Researcher: The target is a bacterial DUF3347 domain-containing protein.

Target sequence: MHYLYCLAFIALAACGASEPVPPALAHYISAQEALAADDFDEAHNALQNLAQHADPALESLVQNAARGADITAVRAAFKPLSEEMIKGEIPDGYVRAYCSMADNDAGAHWIQRDQPRLMNPYFGATMLHCGVFKD

Starting nanobody: QVQLQESGGGLVQPGGSLRLSCAASGFTISDYSMYWVRQAPEKGLEWVSTIQAGSDGTYYKDSVKGRFTVSRDNAKNTLYLQMNSLKPEDAAQYYCARPSSGRDDTLYRGQGTQVTVSS

The two are predicted to dock like this:
Amino acid sequence: MHYLYCLAFIALAACGASEPVPPALAHYISAQEALAADDFDEAHNALQNLAQHADPALESLVQNAARGADITAVRAAFKPLSEEMIKGEIPDGYVRAYCSMADNDAGAHWIQRDQPRLMNPYFGATMLHCGVFKD
Amino acid sequence: QVQLQESGGGLVQPGGSLRLSCAASGFTISDYSMYWVRQAPEKGLEWVSTIQAGSDGTYYKDSVKGRFTVSRDNAKNTLYLQMNSLKPEDAAQYYCARPSSGRDDTLYRGQGTQVTVSS
Repeated sequence: MHYLYCLAFIALAACGASEPVPPALAHYISAQEALAADDFDEAHNALQNLAQHADPALESLVQNAARGADITAVRAAFKPLSEEMIKGEIPDGYVRAYCSMADNDAGAHWIQRDQPRLMNPYFGATMLHCGVFKD
Repeated sequence: QVQLQESGGGLVQPGGSLRLSCAASGFTISDYSMYWVRQAPEKGLEWVSTIQAGSDGTYYKDSVKGRFTVSRDNAKNTLYLQMNSLKPEDAAQYYCARPSSGRDDTLYRGQGTQVTVSS
């Protein structure tokens, strides 16, 4: 890839082709996808990786989620982590989501890849497509 | 047009049983995960049970596990919820639901059927 992409935002642009996803968001999305797949081990690994990139505002929230002893504990801690994550800028290719029945009907948000179907990390296979997109 | 029609609710004493039915039209019930949700007065919707598309895997809220059984009859395009050992806290309007197929993320559901458990 050469610099020509940047110049062609009018004609061709090299630096406008794609922006790298911040490492914290990339690891958060790995955790979100693992929880949607009911995969405790991968969610745990993703949250440990997220902890290496967490800003001070996220630090304790990520550590609480990474310490979850089972998928239920991880999901409970994933909610307040997600509430902090949704406050930030959401890059193109990602979208906010919400399910009113998550967390014993208190409702919960998450971020996921922008795709046709909701991939609910709080329910997994139990109710995978529960929610609404919050563009 | 997607339509869901719940039936089989009624008044029952604690410890009693009811079988709810959900007749589906406008789609093939086996192609979708199907849900039972319920709503008590002045409360939000509460998830109760799921039967998965294709595999017939079943999931239950902890408070109903062992007492409720979700099933479907694909030939009749109908979803069922067998409810045994009913408790006062099970009293609610019960709905069957299907996920939306697009970004219009509303659960399709019917009018519901009332379950009342008298003490």

Modeller: All structures and outcomes here are computed predictions, not measurements.

Researcher: Numbering sequentially along each chain, the first trial is Thr50Asn in the binder's CDR2 loop. Thr50 rests against target Thr126 and hydrogen-bonds to its backbone. Does binding survive the swap intact?

Modeller: No, it is predicted to weaken, so the start remains the current lead. The variant has no reliable placement on the target. Asparagine may not reproduce threonine's combination of packing and hydrogen bonding.

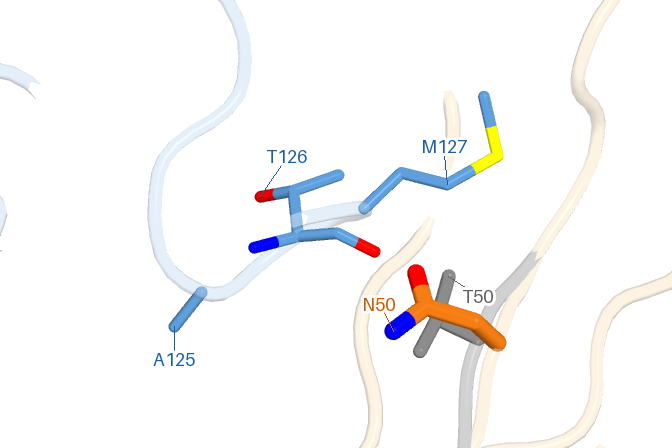
Thr50Asn laid onto the earlier pose, with the old side chain gray, the new one orange, and target Ala125, Thr126 and Met127 blue. The close-ups each come from a single predicted structure, whose polar contacts are dashed; the discussion ignores those that don't recur across predictions.

Researcher: Binder Tyr59 touches target Ala125 and Thr126. Arg103, in CDR3, forms a salt bridge with target Asp114, hydrogen-bonds to the Gln115 backbone and lies against Phe133. What is the expected effect of Tyr59Phe + Arg103Lys?

Modeller: Essentially none, and the current lead stays. Phe59 keeps both contacts, Lys103 finds no steady partner, and binder Thr106 now meets target Cys130.

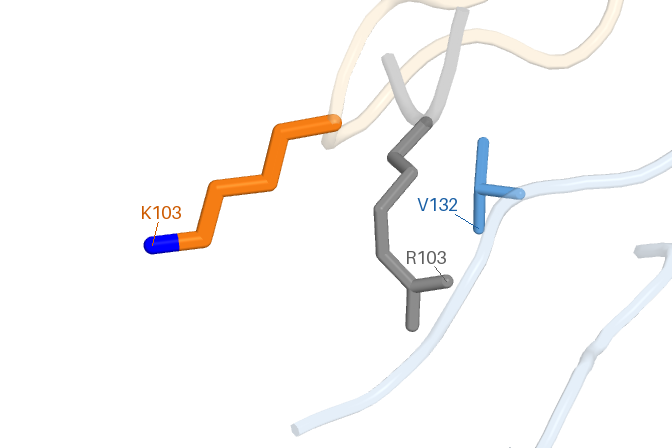
Arg103Lys near target Val132, with the old binder laid onto the new pose.

Researcher: Gain, loss or no change from Arg103Lys alone?

Modeller: A predicted loss, with no dependable pose. Lysine keeps the charge, so arginine's reach and flat, hydrogen-bonding tip probably matter. The contacts don't establish why adding Tyr59Phe masks the loss.

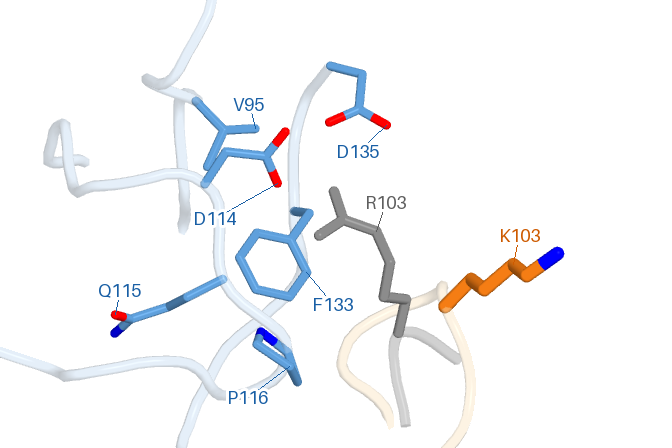
Arg103Lys laid onto the earlier pose, near target Asp114, Gln115, Pro116 and Phe133.

Researcher: Tyr35, in CDR1, leans on target Met127. Does Tyr35Phe reduce binding?

Modeller: Yes, predicted binding falls, and the pose becomes uncertain. Only the hydroxyl is removed, which suggests it contributes, though the Met127 contact doesn't show how.

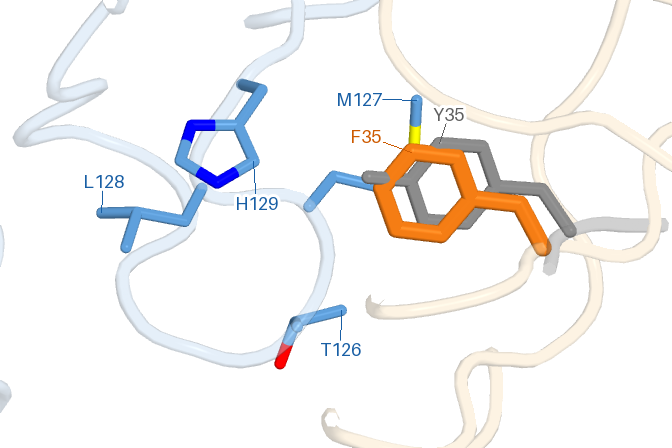
Tyr35Phe with target Thr126, Met127, Leu128 and His129.

Researcher: Ser33, in CDR1, has no stable target contact, while the binder's Asp105, in CDR3, touches target Leu118. Does binding survive Ser33Pro + Asp105Thr?

Modeller: Yes, and it is predicted to improve, making this the current lead. Pro33 also lacks a stable contact, and Thr105 only grazes target Gly131 and Val132. Removing a charge beside nonpolar residues might help, as might stiffening CDR1, but neither swap can be credited alone.

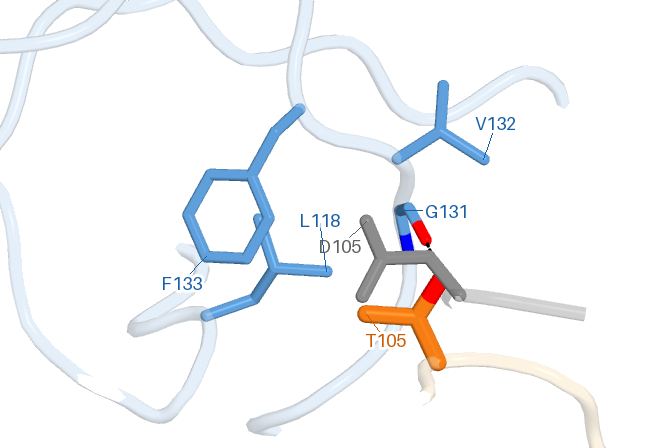
Binder Asp105Thr with target Leu118, Gly131, Val132 and Phe133.

Researcher: What should we expect from Tyr35Thr + Thr50Ser, which replaces the ring on target Met127 and the threonine bonded to target Thr126?

Modeller: Sharply diminished binding is expected, and no trustworthy pose emerges. Both side chains shrink, which plausibly leaves this target loop poorly packed, though their shares can't be separated.

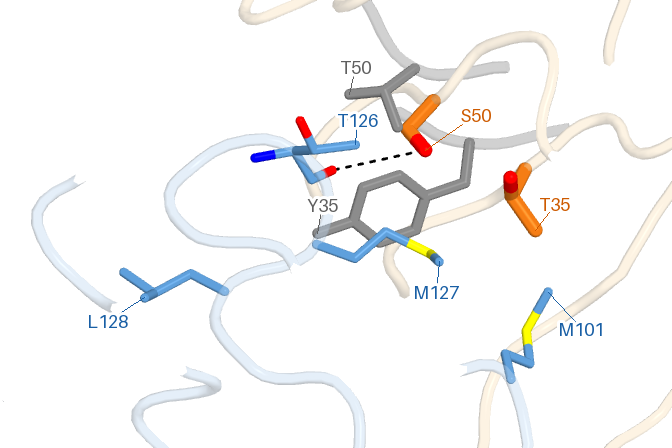
Tyr35Thr + Thr50Ser with target Met101, Thr126, Met127 and Leu128.

Researcher: Pro99, in CDR3, just brushes target His129. Gain, loss or no change from Pro99Phe?

Modeller: A large predicted gain, and this becomes the current lead. Phe99 sits against target Met127, His129 and Cys130, while binder Thr105 settles onto target Val132. The broad aromatic ring probably covers surface that proline cannot reach.

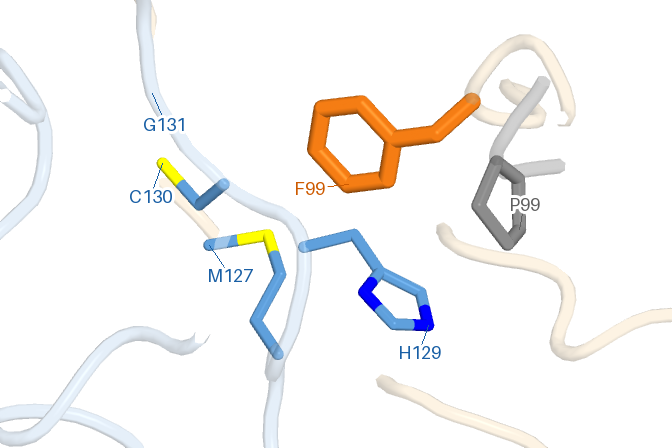
Pro99Phe with target Met127, His129, Cys130 and Gly131.

Researcher: Binder Thr105 now nestles among target Leu118, Val132 and Phe133. Does Thr105Arg reduce binding?

Modeller: Yes, modelled binding drops steeply, and the binder can't be placed with confidence. A long, charged side chain likely fits badly in that hydrophobic patch.

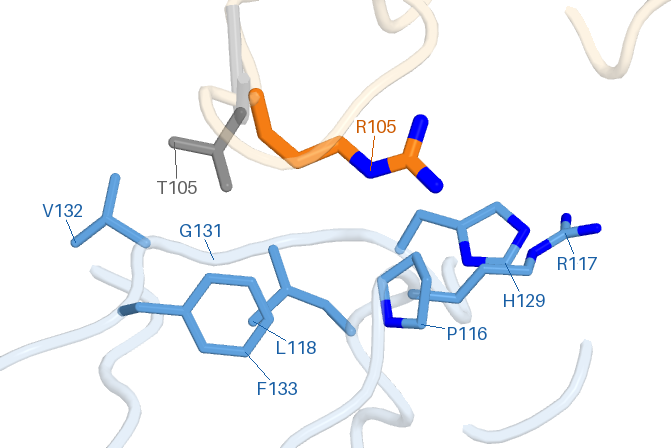
Thr105Arg with target Arg117, Leu118, Val132 and Phe133.

Researcher: Ser55, in CDR2, has no lasting contact, and binder Phe99 covers target Met127, His129 and Cys130. Does binding survive Ser55Thr + Phe99Tyr intact?

Modeller: Yes, it is predicted to be about the same, so the current lead stands. Thr55 stays unengaged, Tyr99 keeps the ring's partners, and binder Thr50 gains packing against target Thr126. Position 99 seems to accept either ring.

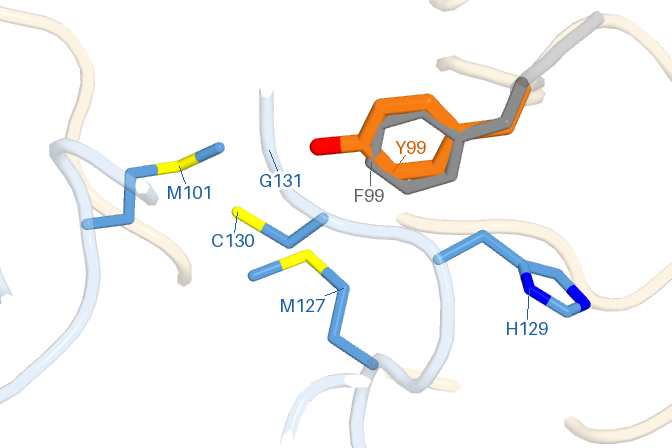
Phe99Tyr with target Met101, Met127, His129 and Cys130.

Researcher: Binder Arg103 holds target Asp114, Gln115 and Phe133, and now has a backbone-to-backbone hydrogen bond with Pro116. Binder Thr105 occupies its hydrophobic patch. What is the expected effect of Arg103Met + Thr105Leu?

Modeller: It is expected to diminish binding greatly, leaving no reliable pose. Methionine cannot form the salt bridge, and leucine may be too bulky. Either or both could be responsible.

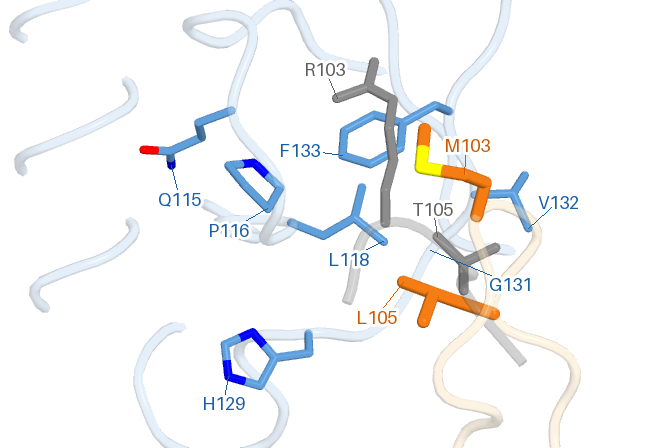
Arg103Met + Thr105Leu with target Gln115, Pro116, Leu118, Val132 and Phe133.

Researcher: Binder Tyr35 still touches target Met127. Gain, loss or no change from Tyr35Phe, this time on the current lead?

Modeller: Again a predicted loss. Phe35 keeps that contact and binder Thr50 gains packing with target Thr126, but binder Thr105 loses target Leu118, Val132 and Phe133. The hydroxyl may therefore act indirectly, helping to position CDR3.

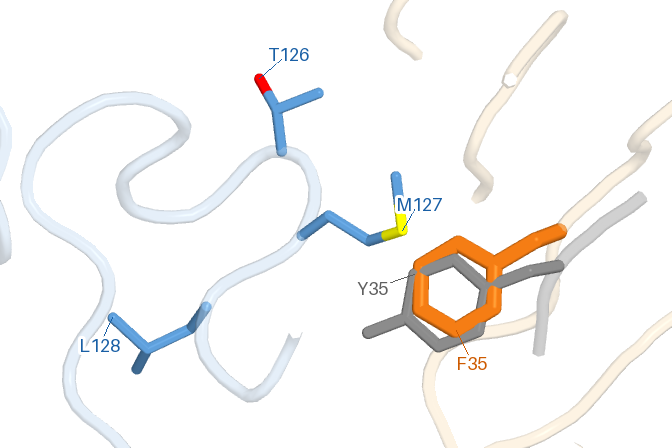
Tyr35Phe with target Thr126, Met127 and Leu128.

Researcher: Gln52, in CDR2, hydrogen-bonds to the backbone of target Ala125, and binder Phe99 spans target Met127, His129 and Cys130. Does Gln52Leu + Phe99Glu reduce binding?

Modeller: Yes, it is predicted to. Leu52 only skims Ala125, Glu99 retains just His129, and binder Thr105 loses target Leu118 and Phe133. The missing hydrogen bond and the missing ring could both contribute.

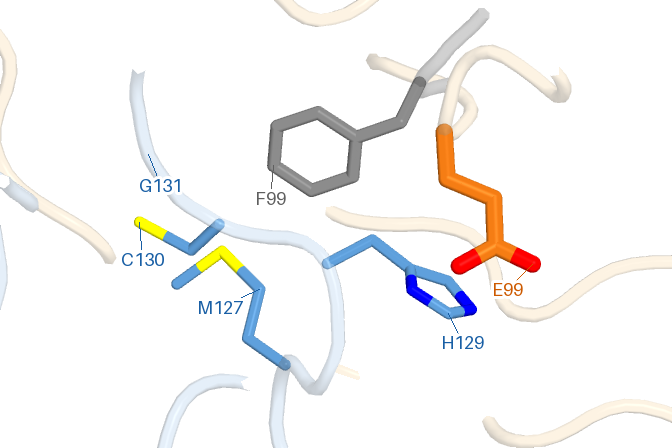
Phe99Glu with target Met127, His129, Cys130 and Gly131.

Researcher: Does binding survive Gln52Glu, which turns the amide bonded to target Ala125 into an acid?

Modeller: No, predicted binding weakens severely. Glu52 hardly reaches Ala125. It has glutamine's shape but, when charged, cannot donate a hydrogen bond, which a backbone carbonyl there probably needs. The contacts don't explain why this costs more than the previous pair.

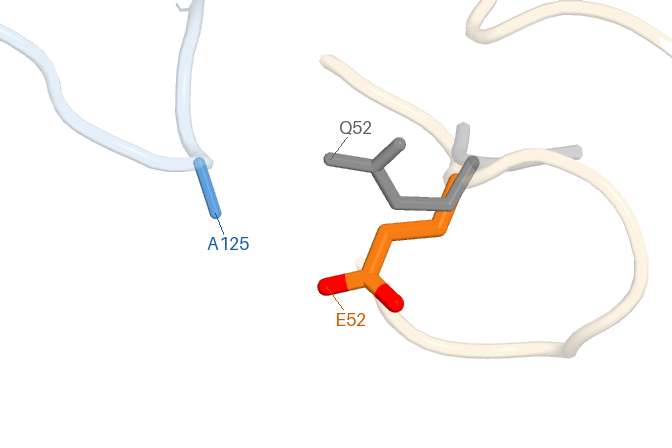
Gln52Glu with target Ala125.

Researcher: And the expected effect of Gln52Lys, at that same bond to target Ala125?

Modeller: It is expected to diminish binding. Lys52 makes no persistent contact. Lysine can donate hydrogen bonds, so the site seems to prefer the geometry and neutrality of glutamine's amide.

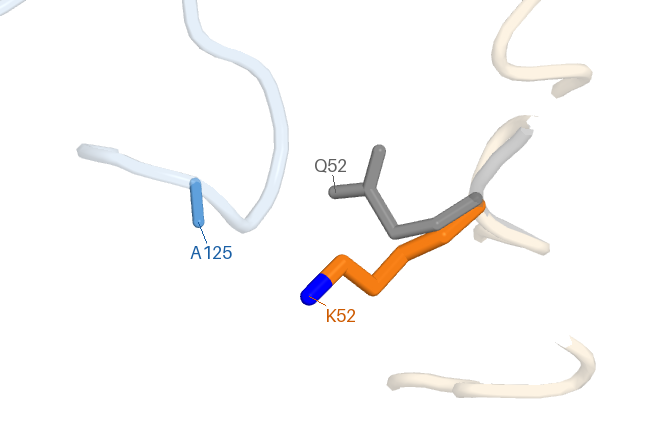
Gln52Lys with target Ala125.

Researcher: Ser100, in CDR3, lightly touches target Arg117. Gain, loss or no change from Ser100Gly?

Modeller: A predicted gain, and it becomes the current lead. The Gly100 backbone hydrogen-bonds to Arg117, and binder Arg103 adds packing against target Pro116. Glycine's flexibility may let the loop fit more closely.

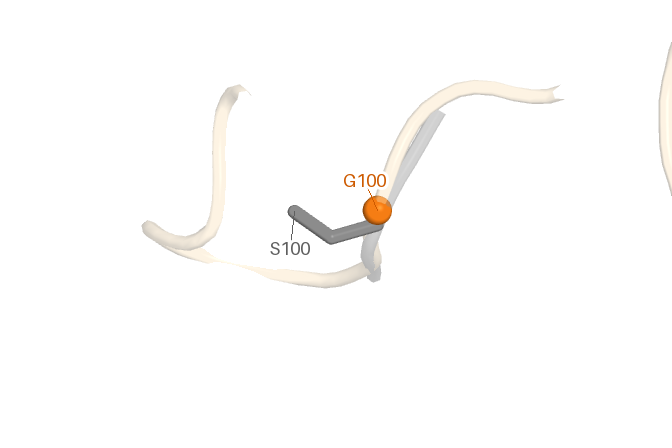
Ser100Gly, with no target residue close enough to be drawn.

Researcher: Which design ranks highest overall?

Modeller: The one carrying Ser33Pro + Pro99Phe + Ser100Gly + Asp105Thr. It is predicted to bind far better than the start, with a confidently modelled interface.

Its sequence: QVQLQESGGGLVQPGGSLRLSCAASGFTISDYPMYWVRQAPEKGLEWVSTIQAGSDGTYYKDSVKGRFTVSRDNAKNTLYLQMNSLKPEDAAQYYCARFGSGRDTTLYRGQGTQVTVSS

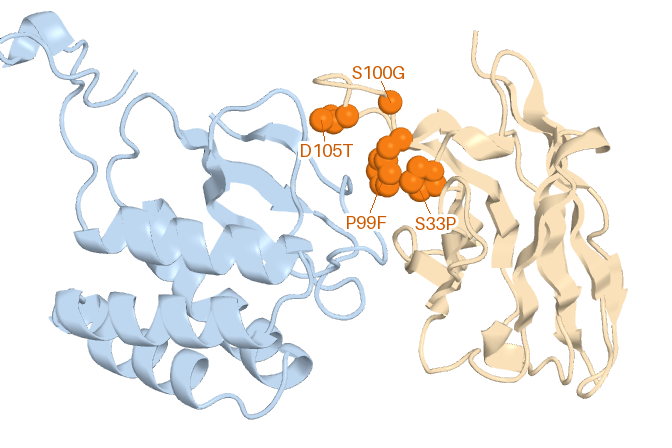
The final complex, with the target pale blue, the binder pale orange and side chains that differ from the start as orange spheres.

Researcher: What does this target want from a binder?

Modeller: Along the target loop from Ala125 to Cys130, the predictions favor aromatic packing and hydrogen bonds to the backbone. For the binder, that means tyrosine at 35, phenylalanine or apparently tyrosine at 99, threonine at 50 and glutamine at 52. Binder Trp47 and Tyr59 also line this loop, though no trial changes Trp47.

Elsewhere in CDR3, they favor arginine at 103 to engage target Asp114 and the nearby backbone, glycine at 100 for target Arg117, and a small, uncharged threonine at 105 against target Leu118, Val132 and Phe133.

They argue against either charge at 52, asparagine at 50, arginine at 105, lysine alone at 103 and removing the Tyr35 hydroxyl. Paired swaps also caution against an acid at 99, shrinking 35 and 50 together, and combining methionine at 103 with leucine at 105.